# Shaping a nanobody against a Desulfovibrio monooxygenase

How does a binder cover exposed leucines and valines without stranding the charged side chains beside them? That is the problem posed by this site on the antibiotic biosynthesis monooxygenase from Desulfovibrio, where a helical surface adjoins a β-strand. The structures and binding effects described here all come from computation, and none has been measured.

Target sequence: MTSHVRVTAVLIALPGKSDAVKAAIETVVPHTRKEEGCIQYDPHRCTTDSNKFLFFEEWVSQDHLDAHLHQPHLLAFREKVSGLLAHAPEVLVWKPL

Starting nanobody: QVQLVESGGGLVQAGGSLRLSCAASGSIYSFNIMGWYRQAPGKERELVAAIMNASNPSYADSVKGRFTISRDNAKNTVYLQMNSLKPEDTAVYYCNFIDIYNDGGRYSFDDYWGKGTPVTVSS

In silico complex, binder last:
């Protein structure tokens, strides 16, 4: 599908906060996976840095990603982690090669 | 930079209504989310309602059917009509503005918060 939107999001927890970030991630994932247009929403924890998390995401279209950005569960997630991260998440869009 | 000006809070009897407003000014990107959060004493701040560019609103379950969020895009002003108010709606209500940029595939999110407007619902 040439219109699919592929996204990575990288979150880095403050020291001592990684388990709280993980818990927030576990809460938001099942709600996000139920959204229309969510093809992939997969969190990962880095094996060499337990404070580092990575989401692989795929959405059917830009409109579906835009709808995701204002969902109550995502806004609640952002509020929950706002004091737990070392800096703003890195969110990038990708094209297949 | 975005500045937020909130108004409309106060004291109201249970079953009554209030209308909150929040005007956003400054350099505003066309893709943004405006919303209302609330924080009662001793509780975490929680989402009440959010709206993106006058599209479909989102509500917390506790306020569905009683509260209505709307926005005037020409004035960059968000409103929260609060009907059938209950004592558990007592809180400080905060306006939130999330300005979203997509710079060639790199997303940036700038959050702005109002100072809060107190709402007290007496029984």
């Amino acid at each position: 599908m040439t219109s699919h939107v592929r996204v990575t999001a990288v979150l880095i927890a403050l020291p001592g906060k990684s388990d709280a970030v993980k818990a927030a991630i576990e809460t938001v994932v099942p709600h996000t996976r139920k959204e229309e247009g969510c093809i992939q929403y997969d969190p990962h924890r880095c094996t060499t840095d337990s404070n580092k998390f990575l989401f692989f995401e795929e959405w059917v279209s830009q409109d579906h990603l835009d709808a995701h950005l204002h969902q109550p569960h995502l806004l609640a997630f952002r509020e929950k982690v706002s004091g737990l991260l070392a800096h703003a998440p890195e969110v990038l869009v990708w094209k297949p090669l | 930079q975005v500045q937020l000006v909130e108004s409309g809070g106060g004291l109201v009897q249970a079953g009554g209504s209030l209308r909150l407003s929040c005007a956003a000014s400054g350099s505003i990107y066309s893709f943004n989310i405006m919303g209302w959060y609330r924080q009662a004493p001793g509780k975490e701040r929680e989402l009440v309602a959010a709206i993106m560019n006058a599209s479909n609103p989102s509500y917390a379950d506790s306020v569905k059917g009683r509260f209505t969020i709307s926005r005037d895009n020409a004035k960059n002003t968000v409103y929260l009509q609060m009907n059938s108010l209950k004592p558990e709606d007592t809180a400080v209500y905060y306006c939130n503005f999330i300005d979203i940029y997509n710079d060639g595939g790199r997303y940036s999110f700038d959050d702005y918060w109002g100072k809060g407007t107190p709402v007290t619902v007496s029984s």

Numbering runs sequentially along each chain, with no antibody scheme. At the start, the binder's framework and its CDR1 and CDR2 loops face the helical surface, while CDR3 also pairs with the target strand at V91 and V93.

## F31→K

What happens when lysine replaces this CDR1 phenylalanine? The modelled interface improves. F31 has no lasting partner, whereas K31 forms a salt bridge with target D66, the likely source of the gain. Binder I33 and M52 also come against target L69, although some contacts elsewhere vanish, including the salt bridge from binder E44 to target K80. K31 is carried forward.

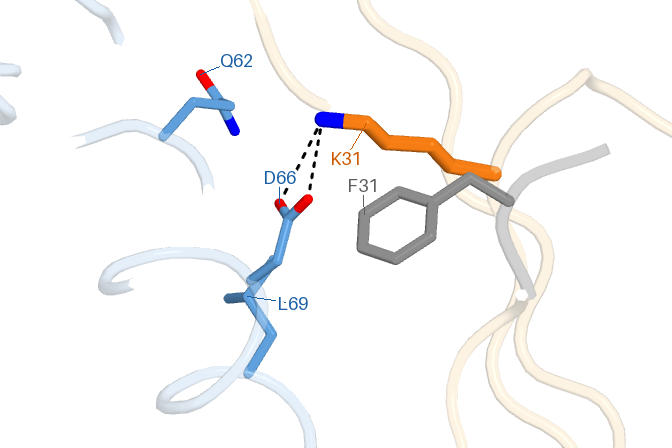
F31→K near target Q62, D66 and L69, with the old side chain gray, the new one orange and target residues blue. Here and below, any dashes link polar atoms that lie close in one sampled model; only those that persist from model to model count as bonds in the text.

## M52→T

How does threonine compare with methionine in CDR2? The variant ranks worse than the best design so far. M52 lies across target D66, L69 and H70, but T52 meets only H70, probably because it is too short to span the patch. Binder N56 also loses its hydrogen bond to target H70. M52 stays.

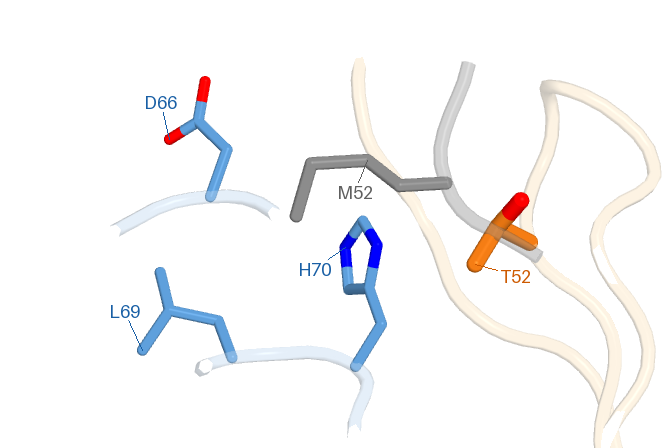
M52→T beside target D66, L69 and H70.

## D111→E

Does lengthening this CDR3 acid matter? Predicted affinity is about the same, and D111 is kept. Its salt bridge with target R78 dwindles to a glancing contact with glutamate, and binder I98 loses touch with R78 too. The contacts do not explain why this costs so little.

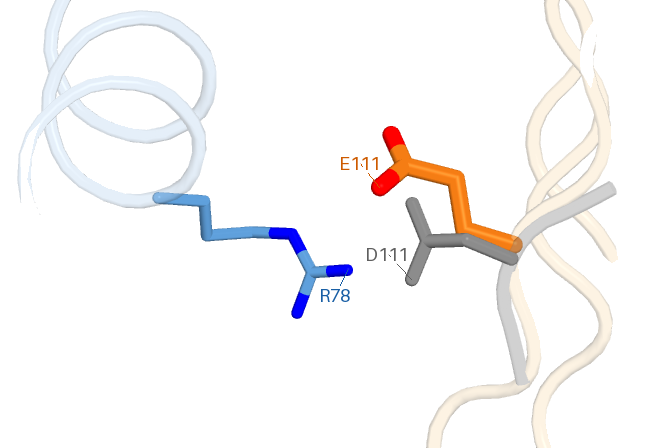
D111→E beside target R78.

## M52→T + Y107→L

What if T52 comes with a leucine in CDR3? The result is a predicted loss, and the pair is dropped. T52 again gives up target D66 and L69. L107 lacks the tyrosine's hydrogen bond to target Q62 but retains the backbone bond to V91 and the packing against V91 and V93. Since M52→T is unfavorable alone, the loss need not come from leucine.

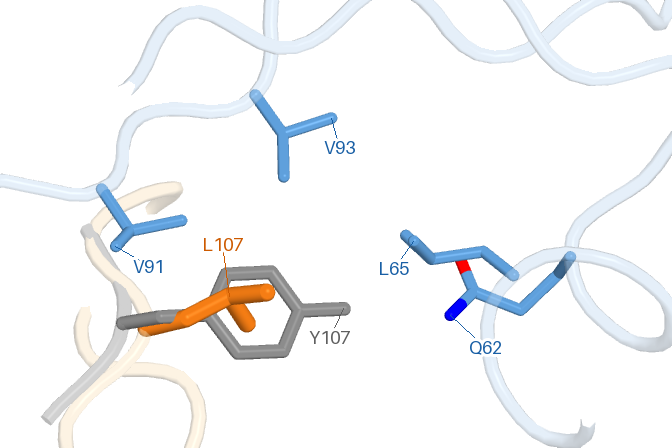
Y107→L among target Q62, L65, V91 and V93.

## I33→V

What does trimming one carbon from this CDR1 side chain do? Predicted affinity is lower. I33 touches target L69 and H70, while valine reaches only H70. The extra carbon appears to help cover the exposed leucine, and I33 remains.

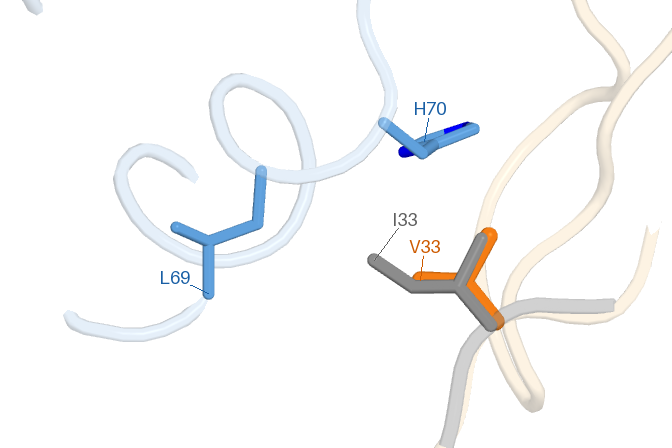
I33→V beside target L69 and H70.

## Y101→E + Y107→L

How does the design fare when two CDR3 tyrosines become glutamate and leucine? It ranks better, and both replacements join K31 in the best design so far. Binder position 101 has no consistent partner before or after. L107 preserves the backbone bond to target V91 and rests against V91 and V93, while the bond to Q62 goes. An aliphatic side chain may suit these valines, but no new contact explains the gain, and neither replacement can be credited alone.

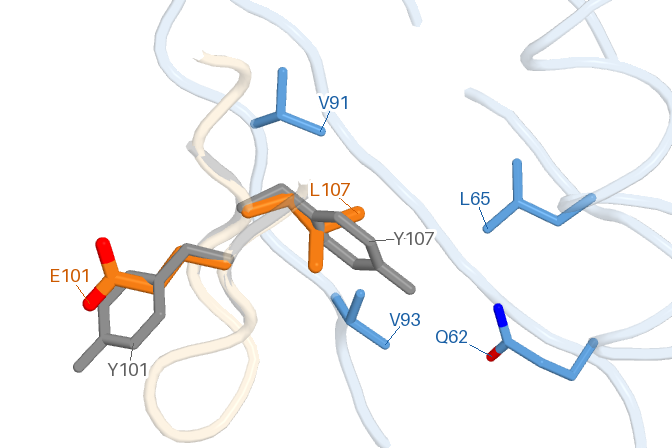
Y101→E + Y107→L with target Q62, L65, V91 and V93.

## A50→I + F109→Q

What follows from a larger residue in CDR2 and a polar one in CDR3? A large predicted loss follows, and neither is kept. In the best design so far, A50 grazes target H70 and L75, and F109 covers target L69 and V91. The variant cannot be placed reliably on the target, so its contacts are unknown. Crowding at 50 or lost hydrophobic cover at 109 could be responsible.

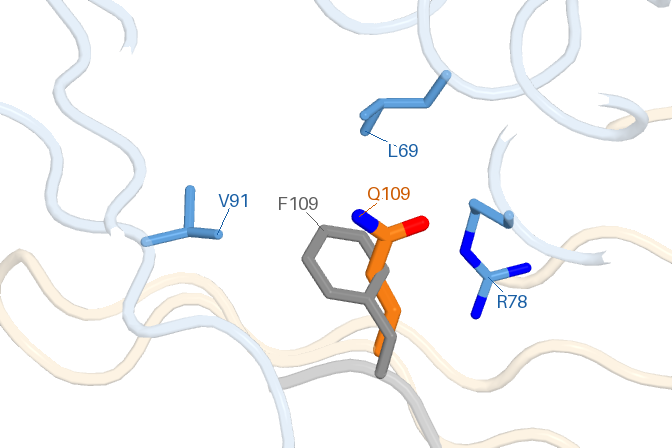
F109→Q with target L69, R78 and V91.

## K31→I + M52→I

How does isoleucine serve at these CDR1 and CDR2 positions? The modelled interface deteriorates sharply. I31 cannot form the salt bridge with target D66, and I52 retains target D66 and H70 but misses L69. Both the missing charge and the shorter, branched shape at 52 may contribute. K31 and M52 stay.

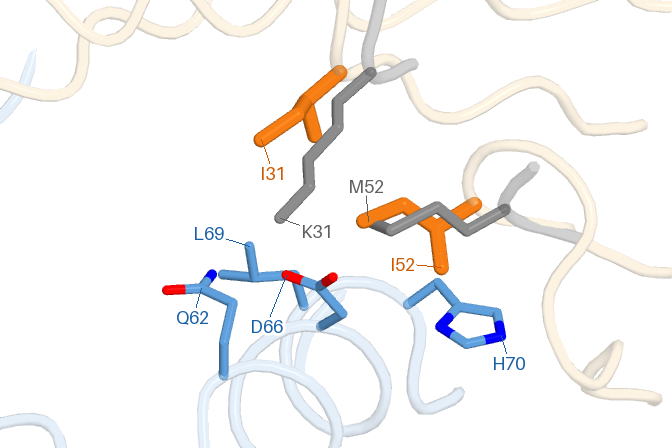
K31→I + M52→I near target Q62, D66, L69 and H70.

## E101→R + D110→T

What if one CDR3 acid turns basic and another neutral? The ranking is essentially unchanged, and the pair is not adopted. Neither binder position engages the target consistently in either design, which suggests that a negative charge is not essential at these places.

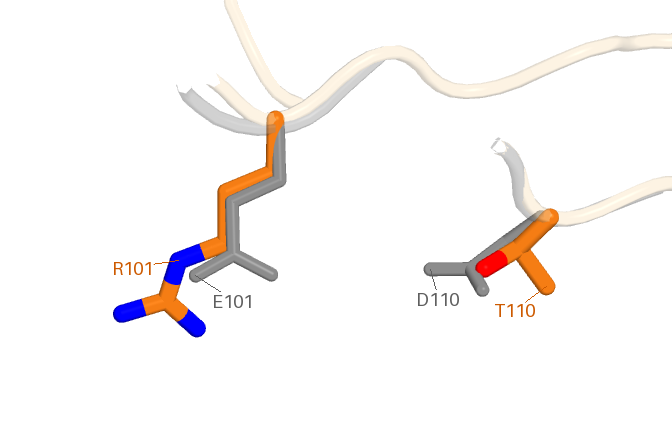
E101→R + D110→T, with no target residue near enough to draw.

## K31→F + L107→Y

What does restoring two original aromatic residues do? The variant is inferior by the score and is set aside. F31 now leans on target D66 and L69 without a salt bridge, and binder M52 loses L69. Y107 regains its hydrogen bond to target Q62 and touches L65. These additions apparently fail to repay what is lost, though the two replacements cannot be separated here.

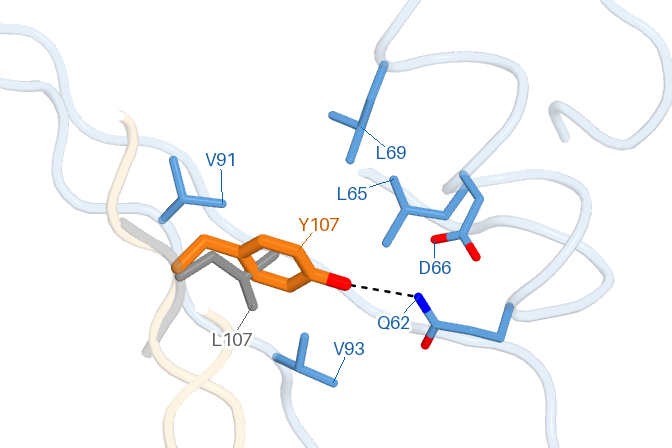
L107→Y with target Q62, L65, D66, L69, V91 and V93.

## M52→T

Does threonine behave differently now that the binder carries E101 and L107? Predicted affinity is again lower. T52 holds target H70 but releases D66 and L69, so the apparent need for reach persists with the altered CDR3. M52 is retained.

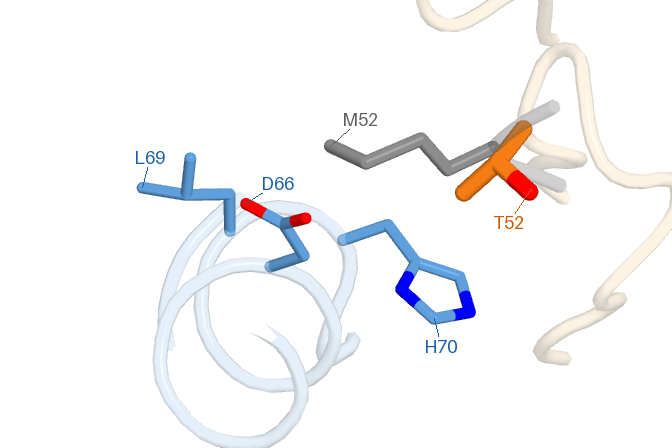
M52→T near target D66, L69 and H70.

## M52→S + S55→G

How do two smaller residues in CDR2 compare? They rank worse and are not kept. Like threonine, S52 reaches only target H70, while G55 loses the faint contact that S55 makes with target D66 and H70. Reduced packing is a plausible cause, and glycine may also loosen the loop.

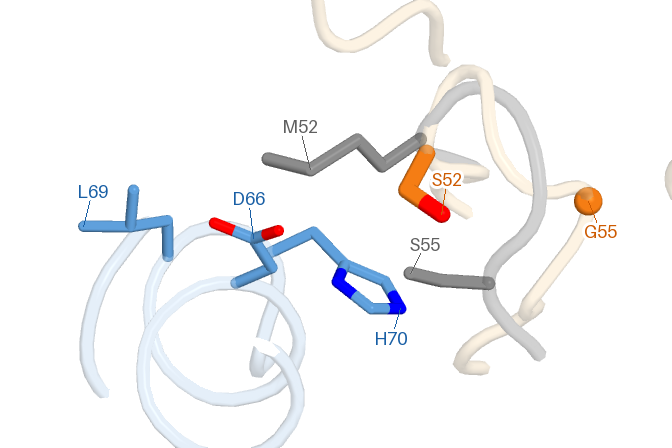
M52→S + S55→G beside target D66, L69 and H70.

## M52→N + F109→V

What comes of asparagine in CDR2 together with valine in CDR3? Predicted affinity is much lower, so the pair is discarded. N52 only brushes target D66 and H70. V109 skims target R78 and loses the ring's contacts with L69 and V91. Target L69 is thus deprived of cover from both loops, which may explain the size of the loss.

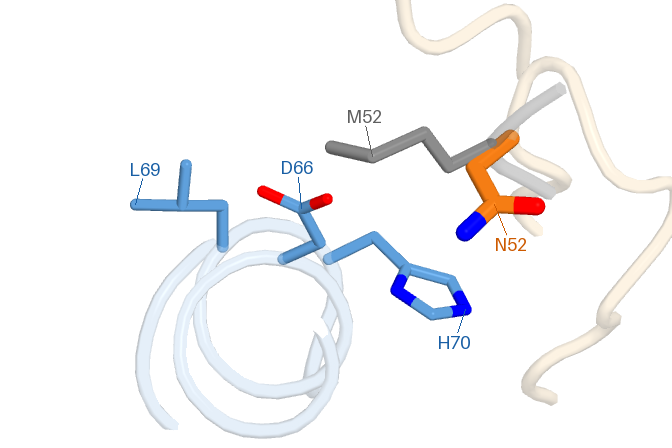
M52→N beside target D66, L69 and H70.

## L107→F

How does an aromatic ring with no hydroxyl do at this CDR3 position? The modelled interface deteriorates, and L107 stays. F107 makes the same backbone bond to target V91 and touches both V91 and V93, so the contacts leave the difference unexplained. A flat ring may fit the valines less closely.

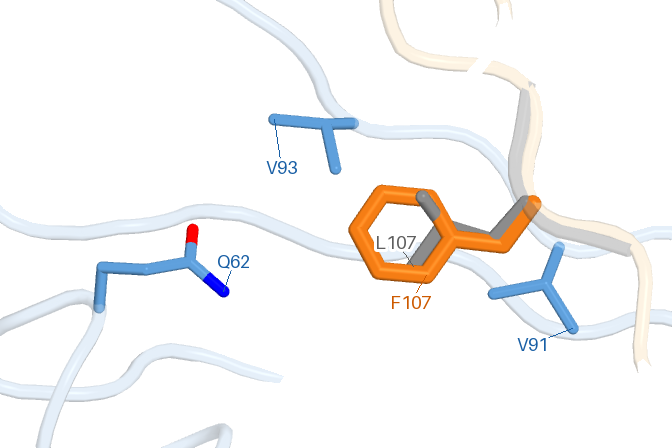
L107→F near target Q62, V91 and V93.

## L107→S

What about a small polar residue at the same position? Serine ranks far worse and is rejected. It keeps the backbone bond and some packing with target V91, but no longer reaches V93. This single replacement suggests that strand pairing needs support from a hydrophobic side chain spanning both valines.

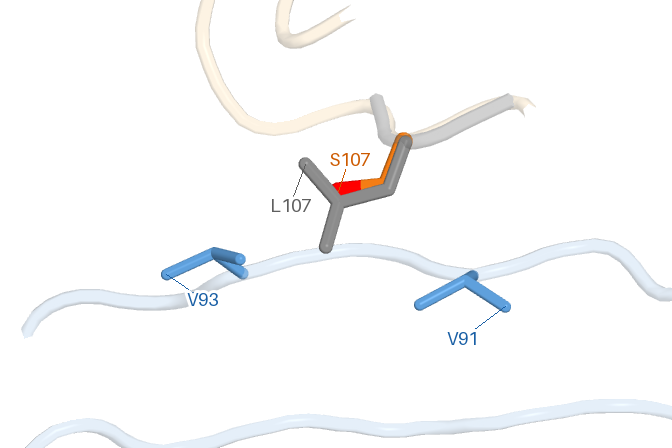
L107→S beside target V91 and V93.

## I33→R + L107→W

How does the binder respond to arginine in CDR1 and tryptophan in CDR3? The predicted loss is large, and neither is carried forward. The nanobody sits differently on the target. Position 33 leaves target L69 and H70 to touch L14 and hydrogen-bond to the backbone of L85 and A86. W107 lies against target R78, V81, L85 and P89 instead of V91 and V93. The original arrangement may be unable to accommodate the added bulk or charge.

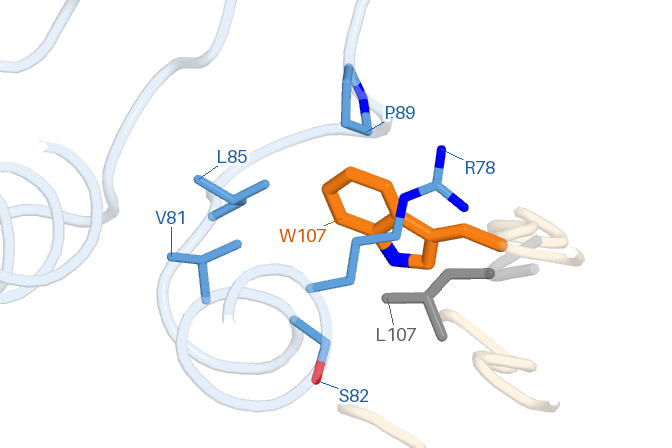
L107→W with target R78, V81, S82, L85 and P89, the old binder superimposed on the new pose.

## M52→T + S55→G

What happens when T52 has a glycine nearby in CDR2? This variant is inferior by the score to the best design so far. T52 again meets target H70 without D66 or L69, and G55 has no persistent partner. Any added flexibility seems unable to make up for the shorter side chain.

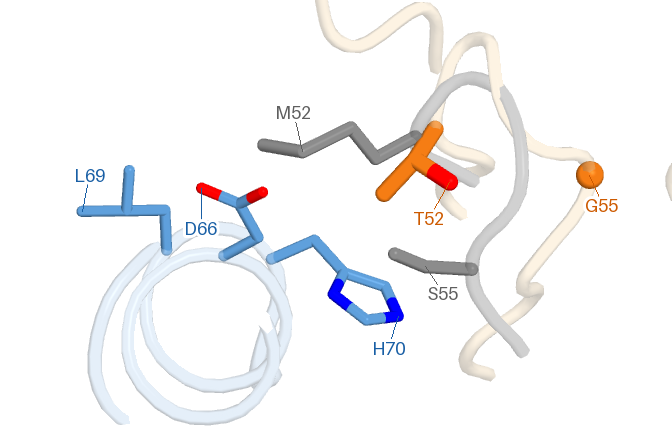
M52→T + S55→G near target D66, L69 and H70.

## F31→K + Y101→E + Y107→L

The best design overall carries these three replacements. It ranks far better than the starting nanobody, and its interface is predicted with confidence.

Final sequence: QVQLVESGGGLVQAGGSLRLSCAASGSIYSKNIMGWYRQAPGKERELVAAIMNASNPSYADSVKGRFTISRDNAKNTVYLQMNSLKPEDTAVYYCNFIDIENDGGRLSFDDYWGKGTPVTVSS

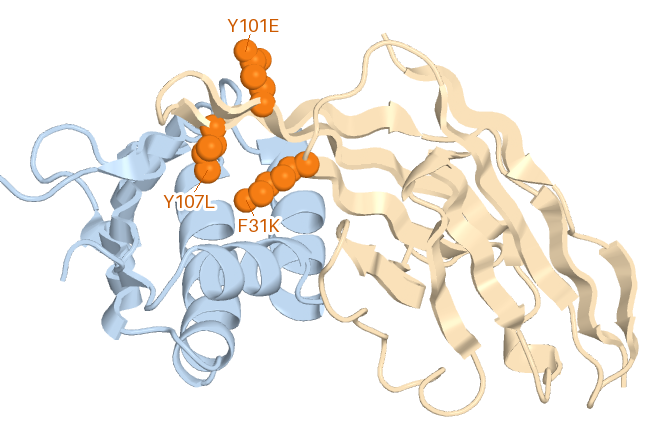
The final complex, with the target pale blue, the binder pale orange and the side chains from F31→K, Y101→E and Y107→L as orange spheres.

## What this target wants from a binder

On the helical surface, the predictions favor a positive side chain at binder position 31, opposite target D66, and hydrophobic cover of target L69 by binder I33, M52 and F109. Single replacements support isoleucine at 33 and the long methionine at 52, while the case for F109 rests on paired changes.

Along the strand, they favor backbone pairing from binder G105 and L107 to target V93 and V91, with a medium-sized aliphatic side chain at 107. Binder L47, N56 and S58 add contacts around target H70, P72 and L75. Binder R45, R106 and D111 form salt bridges with target E79, E90 and R78, respectively. Of these supporting residues only D111 is varied, with little predicted effect.

The predictions argue against shortening binder residues 33 or 52, giving up the charge at 31, or exchanging L107 for a small polar or aromatic residue. Positions 101 and 110, which lack a regular partner on the target, appear more tolerant.